Side-chain replacements in an antibody Fv modelled against UPF0102 protein BWY60_00855

The target, UPF0102 protein BWY60_00855 from the Terrabacteria group: MKTSAKLLGTIGEQKSCDYLTEDGYEILEKNYRCKFGEIDIIAKKGGLIIFIEVKTRSKNNFCEPEESVNDFKIRHIRNCANYYIQQKELGDYEFNFDVISIIVKDKTMSLKHFRNCNI

The starting Fv: VH: QVQLVQSGGEVKKPGASVKVSCKASGYNSKNYGISWVRQAPGQGLEWMGWILHINDKTNYEQKFQGRVTMTTDTSTGTAYMELRSLTSDDTAVYYCARLPAVPPGEEPDGTMDVWGQGTTVTVSS VL: DIQLTQSPDSLAVSLGERATINCKSSQSLYDSDKDLNYLAWYQQKPGQPPKLLIYWAEFRQSGVPDRFSGSGSGTDFTLTISSLQAEDVAVYYCQQSYSSPVTFGGGTKVDIK

The two are predicted to dock like this:
């Protein structure tokens, strides 16, 4: 049975949250929207806050995160992140932009976390 | 290693209370809920309720409403379940189990991916 | 409350043969917004806690052998063990989380014939 786009999105978000919490992060937001765009996940670990783009695919062997995020989307993510930082008064934190890549194959998943990406 | 470690077994008299602890390790427990499930000897699984670490929000199965109190200590990653006014029908193994991670303001689906080892509670006169 | 009815209550299967367990829900467990069914399958061996095998009706939990598969949608669900192994002797439970209260099926005991 072919996995729908809706189901792929749900899988990617939940598995990313599970992975992040098992790596010691606290999930602050999921599907954060503001006037500048949307950020899939915002998480915190110690003095570091990460803004995460989740890429979920079926039947792919490899994710190319840099090639899958264009300049227009990068600017929206950055603007949305800056807005979040201001609204939550998080100026004392360090910030990274990360990508989590998930491949769904044969009703199982693999996950790769790309830290500190040039988005 | 993600794990849930429960307090040891207890023997109680009818009318007493029992409080079972469930300590999480190997992950940040703040975004998770803990579900409590019991199993009487030779019987199936019975859901009792859940609690969320982040805001102490609870959801109790109606059968236990008024007799059960679930709490958390988020600083230690420990959840507690207290069952009062025990009878012999409460003799069971009590399990804690982890619910999926959720951000603040969301409720988890009830899938339970990590279970504690179980705590045997025996109620005898 | 959503009632789950498992069948059969017990099952004896020869080593290497297929075991099939059914779970029927009194209400649909399908979420059209997310395109998933809120049904899970658990394995419980004597003296052990339950272990998650399948979530969202069809997805295998990490570390679960690929001989375990889940299928179905709406009200009718199936757990299949394609080639029964000695270590698969256990009681199997379905569980719904579509609505509160969370409920379990009555269990299916699987033994080697």
């Amino acid at each position: 049975m072919k996995t729908s786009a809706k189901l792929l999105g749900t899988i990617g978000e939940q598995k990313s949250c599970d992975y992040l919490t098992e790596d010691g992060y606290e999930i602050l937001e999921k599907n954060y929207r503001c006037k500048f765009g949307e950020i899939d996940i915002i998480a915190k670990k110690g003095g570091l806050i990460i803004f995460i783009e989740v890429k979920t695919r079926s039947k792919n062997n490899f994710c190319e995160p840099e090639e899958s995020v264009n300049d227009f989307k990068i600017r929206h993510i950055r603007n949305c992140a800056n807005y979040y930082i201001q609204q939550k008064e998080l100026g004392d934190y360090e910030f990274n932009f990360d990508v989590i890549s998930i491949i769904v194959k044969d009703k199982t998943m693999s996950l790769k976390h790309f830290r500190n990406c040039n988005i | 290693q993600v794990q849930l470690v429960q307090s040891g077994g207890e023997v109680k008299k009818p009318g007493a209370s029992v409080k079972v602890s469930c300590k999480a390790s190997g992950y940040n427990s703040k975004n998770y809920g803990i579900s409590w499930v019991r199993q009487a000897p030779g019987q199936g699984l019975e859901w009792m309720g859940w609690i969320l670490h982040i805001n102490d929000k609870t959801n109790y199965e109606q059968k236990f409403q008024g007799r059960v109190t679930m709490t958390t200590d988020t600083s230690t990653g420990t959840a507690y379940m207290e069952l009062r006014s025990l009878t012999s029908d409460d003799t069971a193994v009590y399990y804690c189990a982890r619910l999926p991670a959720v951000p603040p303001g969301e409720e988890p689906d009830g899938t339970m991916d990590v279970w504690g080892q179980g705590t045997t509670v025996t109620v005898s006169s | 409350d959503i009632q789950l009815t498992q069948s059969p209550d017990s099952l004896a299967v020869s080593l290497g043969e297929r075991a099939t367990i059914n779970c029927k829900s009194s209400q649909s467990l399908y979420d059209s917004d997310k395109d998933l069914n809120y049904l899970a399958w658990y394995q419980q061996k004597p003296g052990q806690p339950p272990k998650l095998l399948i979530y969202w009706a069809e997805f295998r939990q990490s570390g679960v052998p690929d001989r375990f598969s889940g299928s179905g949608s709406g009200t009718d669900f199936t757990l299949t063990i394609s080639s029964l192994q000695a270590e698969d002797v256990a009681v199997y439970y379905c569980q719904q989380s579509y609505s509160s209260p969370v409920t379990f099926g009555g269990g299916t005991k699987v033994d080697i014939k």

The site comprised a helical stretch of the target from K6 to E22, the following loop and strand through K30, and a separate segment around K107. The heavy chain lay along the acidic end of the helix and the strand beyond it, while the light chain covered target L7, T10, I11 and K107. Residues are numbered sequentially along each chain. All structures and outcomes here were computed, and none was measured experimentally.

The first step, heavy-chain P104R, was predicted to be strongly deleterious. This CDR-H3 proline had only grazed target I27 and L28, yet with arginine no reliable binding mode emerged. Proline restricts the backbone, so it may have been shaping the loop.

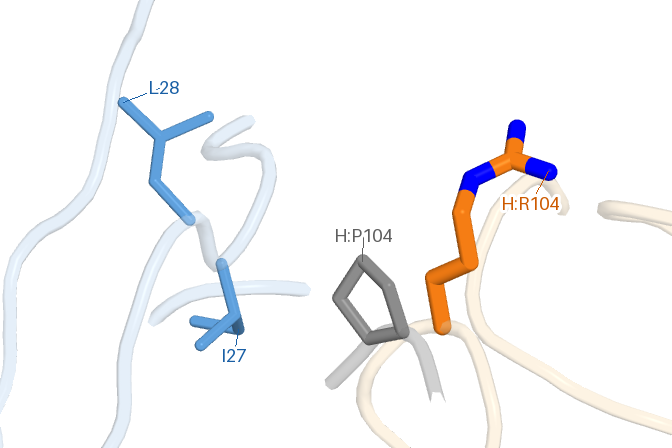
Heavy-chain P104R near target I27 and L28, with the old side chain gray, the new one orange and target residues blue. Here and below, any dashes link polar atoms that lie close in one sampled model; a bond that most other predictions lack is treated as absent in the text.

Light-chain R60Y came out ahead in the prediction and became the running best. The CDR-L2 arginine had made a backbone-to-backbone hydrogen bond with target K107, whereas tyrosine touched that residue only lightly, and light-chain Y55 loosened against target M109. The contacts did not explain the gain, although an uncharged ring may be a better neighbor for lysine than another positive charge.

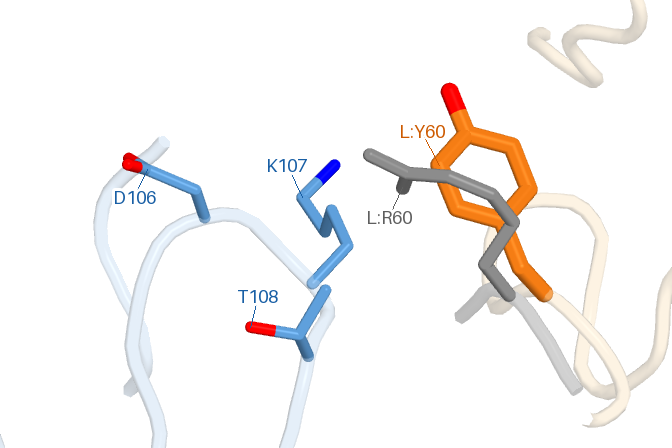
Light-chain R60Y beside target D106, K107 and T108.

With light-chain Y55V, the modelled interface improved again, and this replacement was also carried forward. The framework tyrosine had by now been only brushing target M109, and valine made no lasting contact. Light-chain E58 and F59 also lost interactions with target K107. The ring was evidently dispensable, but the source of the benefit was unclear.

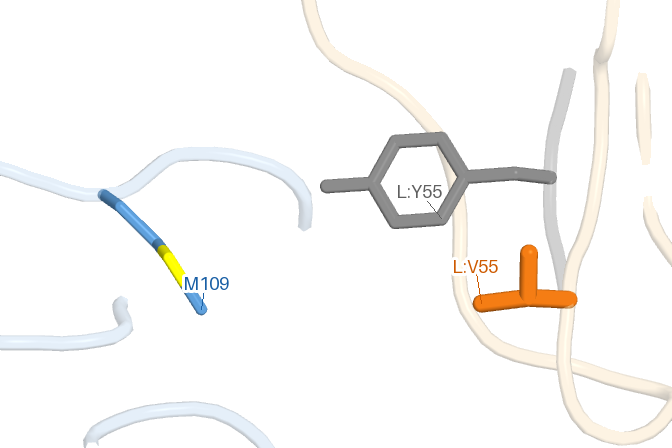
Light-chain Y55V near target M109.

Heavy-chain G26I was predicted to destabilize the complex greatly. Glycine had just reached target E22, and isoleucine found no steady partner. The Fv shifted, heavy-chain V2 and Y27 left target E22, and heavy-chain N28 lost its backbone bond to target T21. CDR-H1 may need a conformation here that is easy for glycine and difficult for a branched residue.

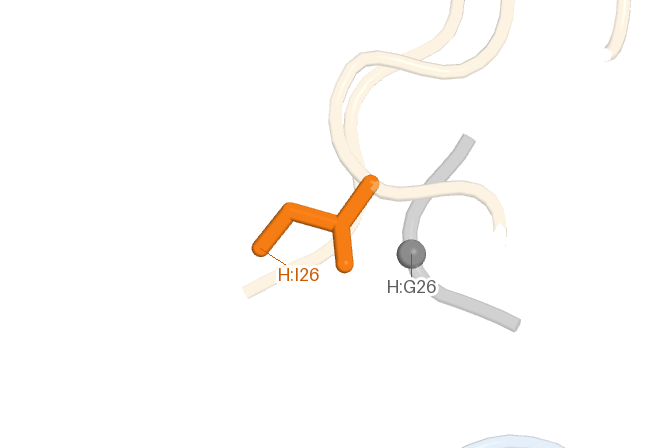
Heavy-chain G26I, with no target residue close enough to be drawn.

Predicted affinity was also much lower with heavy-chain N28L. Asparagine had nestled against target T21, G24 and Y25, bonding through its backbone to T21 and through its side chain to the backbone of the other two. The leucine variant could not be placed with confidence. Leucine is similar in size but has no amide, which suggests that those side-chain hydrogen bonds mattered.

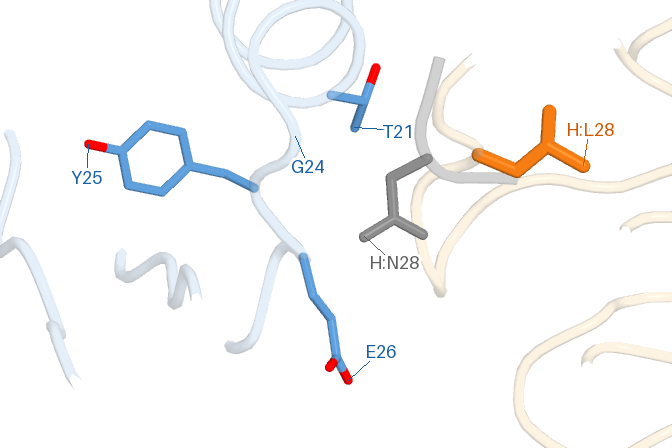
Heavy-chain N28L, laid onto the earlier pose, with target T21, G24, Y25 and E26.

Heavy-chain Y27L fell far behind in the prediction. Tyrosine had rested against target T21 and E22, and its replacement left the position of the Fv uncertain. The broad ring may have supported CDR-H1 as well as covering the end of the helix.

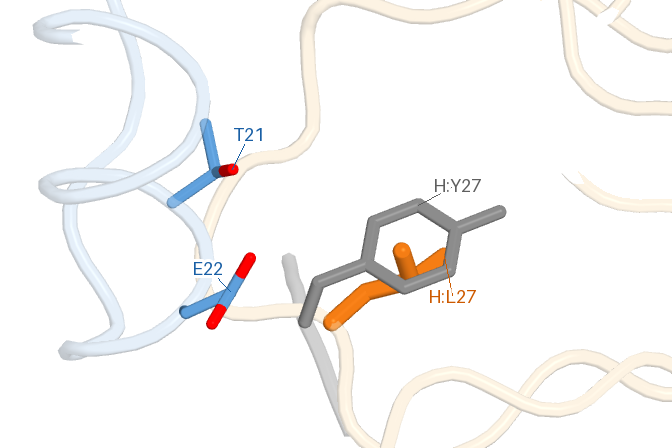
Heavy-chain Y27L, laid onto the earlier pose, with target T21 and E22.

The modelled interface deteriorated sharply with light-chain Y60K. In the running best, tyrosine now lay against target K107. Lysine traded this for the backbone hydrogen bond seen with arginine, and salt bridges appeared from heavy-chain R98 to target E22 and from heavy-chain E106 to target K30. These additions did not compensate, plausibly because a ring had given way to a positive charge beside another lysine.

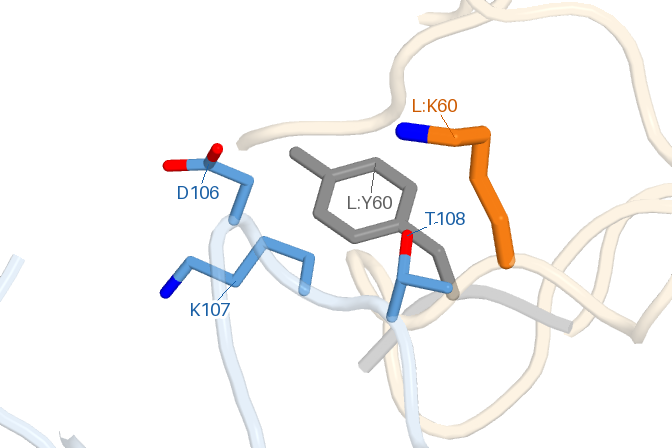
Light-chain Y60K beside target D106, K107 and T108.

Heavy-chain D113Y was predicted to be deleterious. It removed a close approach of like charges with target D18, but tyrosine made no persistent contact. Heavy-chain R98 gained a salt bridge to target E22, while heavy-chain Y27 moved from target E22 to G24 and heavy-chain N28 lost its hold on target T21. Disturbing CDR-H1 may have cost more than relieving the repulsion gained.

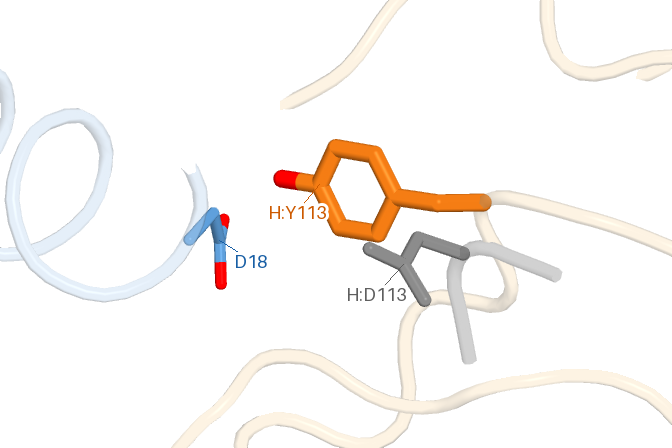
Heavy-chain D113Y near target D18.

Heavy-chain N28D came out far behind in the prediction, with no dependable placement of the Fv. Aspartate has nearly the shape of asparagine, but it cannot donate side-chain hydrogen bonds to the backbone of target G24 and Y25, and it brings negative charge near target E26. Together with the leucine result, this pointed to a need for the amide itself.

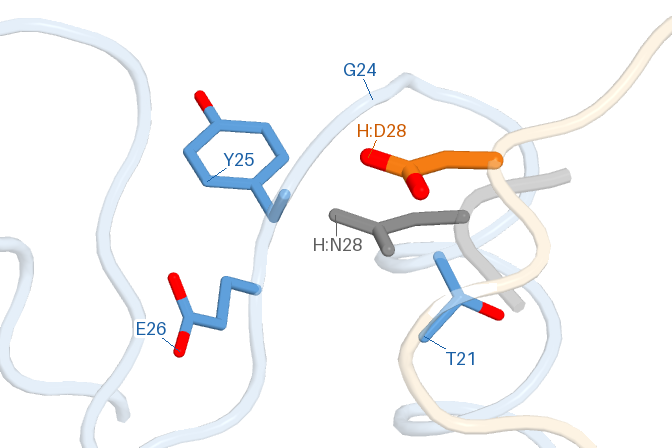
Heavy-chain N28D with target T21, G24, Y25 and E26.

Light-chain D35N was predicted to be neutral, and the running best kept its aspartate. Both side chains hydrogen-bonded to target S4. A serine hydroxyl can pair with either an acid or an amide, so the charge appeared unnecessary.

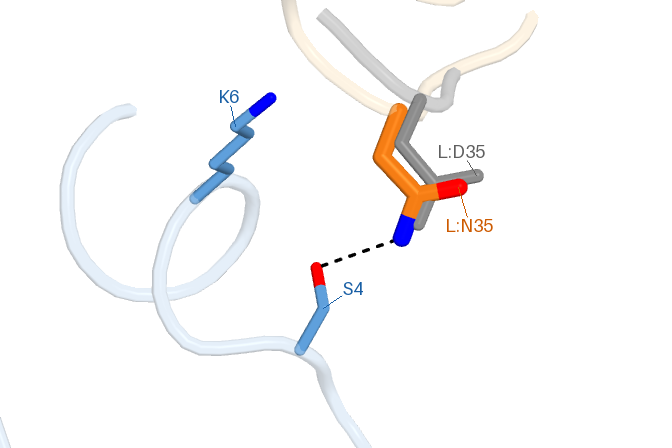
Light-chain D35N near target S4 and K6.

Light-chain S32G left predicted affinity essentially unchanged and was not retained. Serine and glycine alike only skimmed target K6, suggesting that this CDR-L1 hydroxyl contributed little.

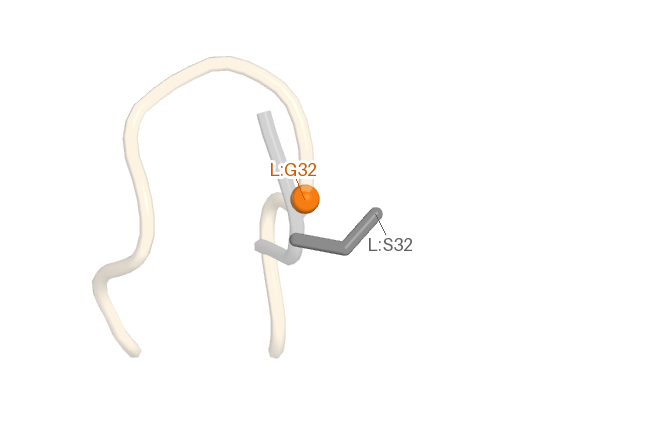
Light-chain S32G, with no target residue near enough to appear.

Predicted affinity dropped steeply with light-chain Y60Q. Where tyrosine had leaned against target K107, glutamine made only a glancing contact. Since glutamine is uncharged, avoiding a positive charge was not enough, and the aromatic ring itself seemed to matter.

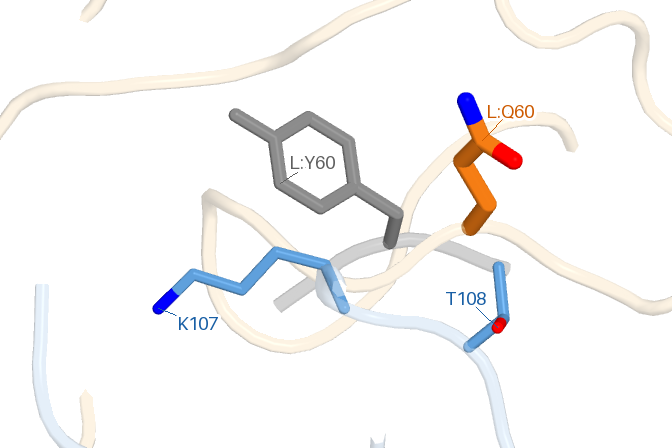
Light-chain Y60Q beside target K107 and T108.

Light-chain Y60W was predicted to stabilize the complex and became the new running best. Tryptophan lay against target K107, as tyrosine had. Its larger ring offers more surface to the hydrocarbon stem of lysine and can interact favorably with its charge. That reading fitted the whole series, in which arginine, lysine and glutamine all trailed the aromatic residues.

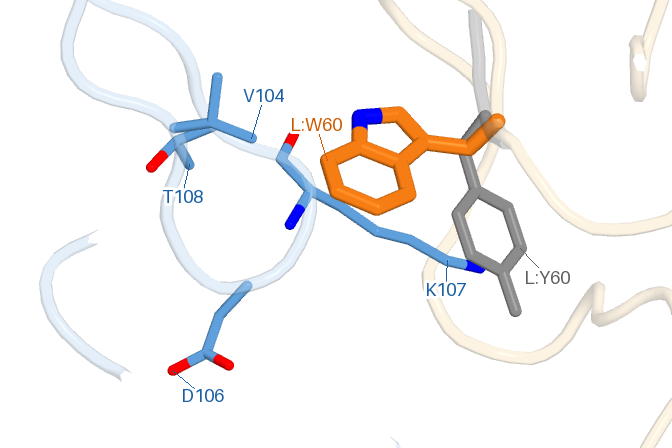
Light-chain Y60W with target V104, D106, K107 and T108.

With heavy-chain R98Y, the modelled interface deteriorated severely, and no trustworthy arrangement of the complex remained. Arginine had only brushed target D18 in the running best, although it had paired with target E22 in other models. Its charge may have suited this acidic patch, or it may have supported the base of CDR-H3.

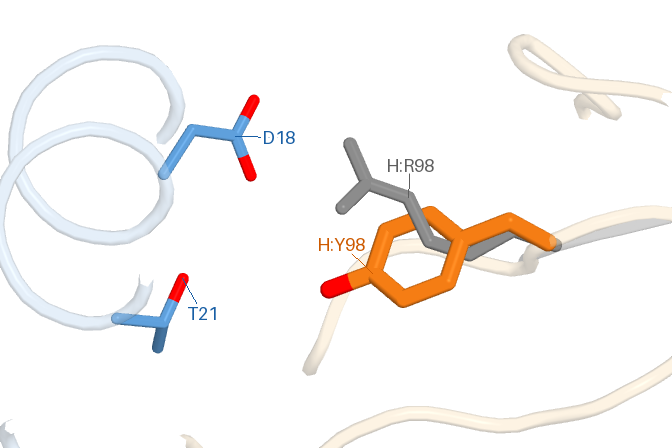
Heavy-chain R98Y, laid onto the earlier pose, with target D18 and T21.

Heavy-chain Y32R was predicted to be beneficial and joined the running best. Tyrosine had hydrogen-bonded to target D18 and T21. Arginine kept the bond to T21, lay against both residues, bonded to the backbone of D18 and formed salt bridges with D18 and E22. Heavy-chain R98 also paired with target E22, and heavy-chain A101 engaged target Q14 and C17, although heavy-chain P103 left target E29 and light-chain W56 left target L7. D18 and E22 lie one helical turn apart, and a long cationic side chain reaching both probably accounted for the gain.

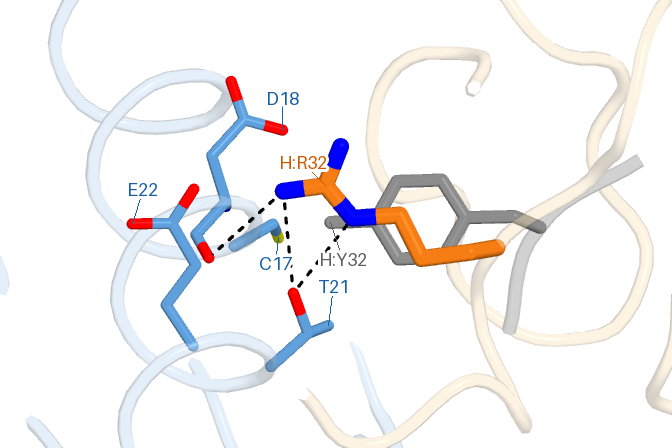
Heavy-chain Y32R with target C17, D18, T21 and E22.

Light-chain E58Q made no appreciable difference in the prediction and was not carried forward. Glutamate had formed a salt bridge with target K107, whereas glutamine merely grazed target M1 and K107. The ion pair seemed to add little, as is common where water competes for the charges.

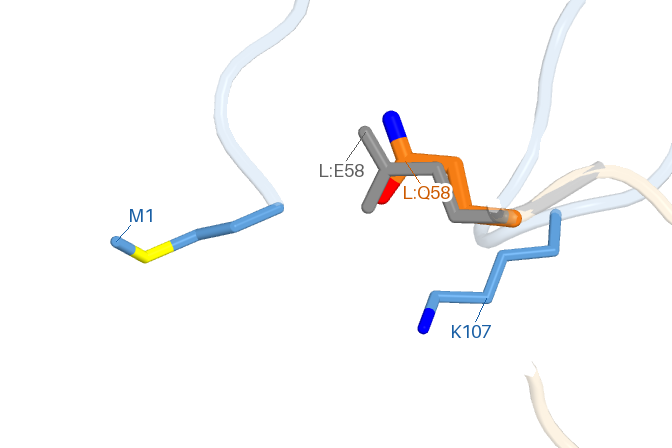
Light-chain E58Q near target M1 and K107.

Light-chain D33V was likewise predicted to be neutral and was left out. Aspartate and valine each had only marginal contact with target K6, so this position appeared tolerant of quite different chemistry.

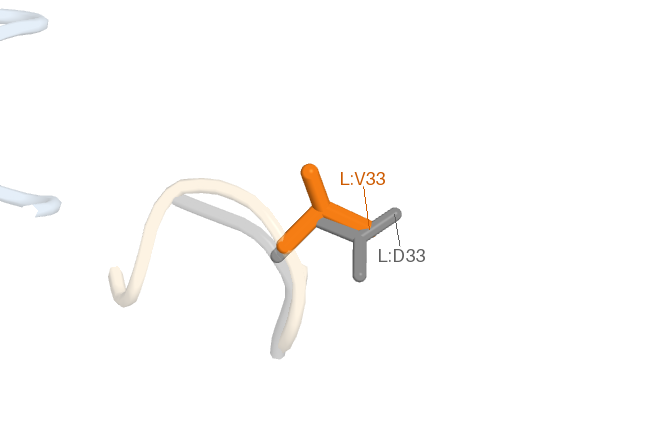
Light-chain D33V, with no target residue within drawing range.

The best design overall carried heavy-chain Y32R and light-chain Y55V/R60W. It came out far ahead of the starting Fv in the prediction, and its interface was modelled with confidence.

Its sequence: VH: QVQLVQSGGEVKKPGASVKVSCKASGYNSKNRGISWVRQAPGQGLEWMGWILHINDKTNYEQKFQGRVTMTTDTSTGTAYMELRSLTSDDTAVYYCARLPAVPPGEEPDGTMDVWGQGTTVTVSS VL: DIQLTQSPDSLAVSLGERATINCKSSQSLYDSDKDLNYLAWYQQKPGQPPKLLIVWAEFWQSGVPDRFSGSGSGTDFTLTISSLQAEDVAVYYCQQSYSSPVTFGGGTKVDIK

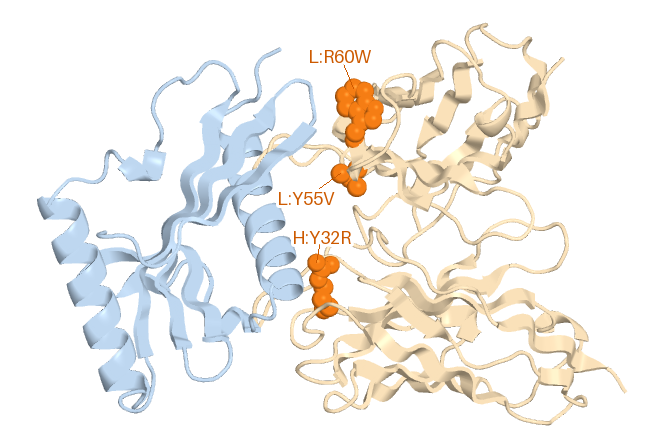
The final complex, with the target pale blue, the Fv pale orange and side chains that differ from the start as orange spheres.

Against this target, the predictions favored positive charge facing D18 and E22, supplied by heavy-chain R32 and R98. At the end of the helix, they favored the amide of heavy-chain N28 against the backbone of target G24 and Y25, preceded by glycine at heavy-chain 26 and tyrosine at 27. Beside target K107 they favored a large aromatic residue at light-chain 60, best of all tryptophan, which in the final model also reached target T108. Valine was preferred to tyrosine at light-chain 55. Light-chain L36, W56 and F59 covered the patch around target L7 and I11, although they were never varied.

The predictions argued against lysine, glutamine or arginine at light-chain 60, leucine or aspartate at heavy-chain 28, and the replacements tried at heavy-chain G26, Y27, R98, P104 and D113. Several of these heavy-chain residues had little direct contact and may instead have held the loops in shape. Light-chain 32, 33, 35 and 58 each tolerated the replacement tried, with no predicted gain.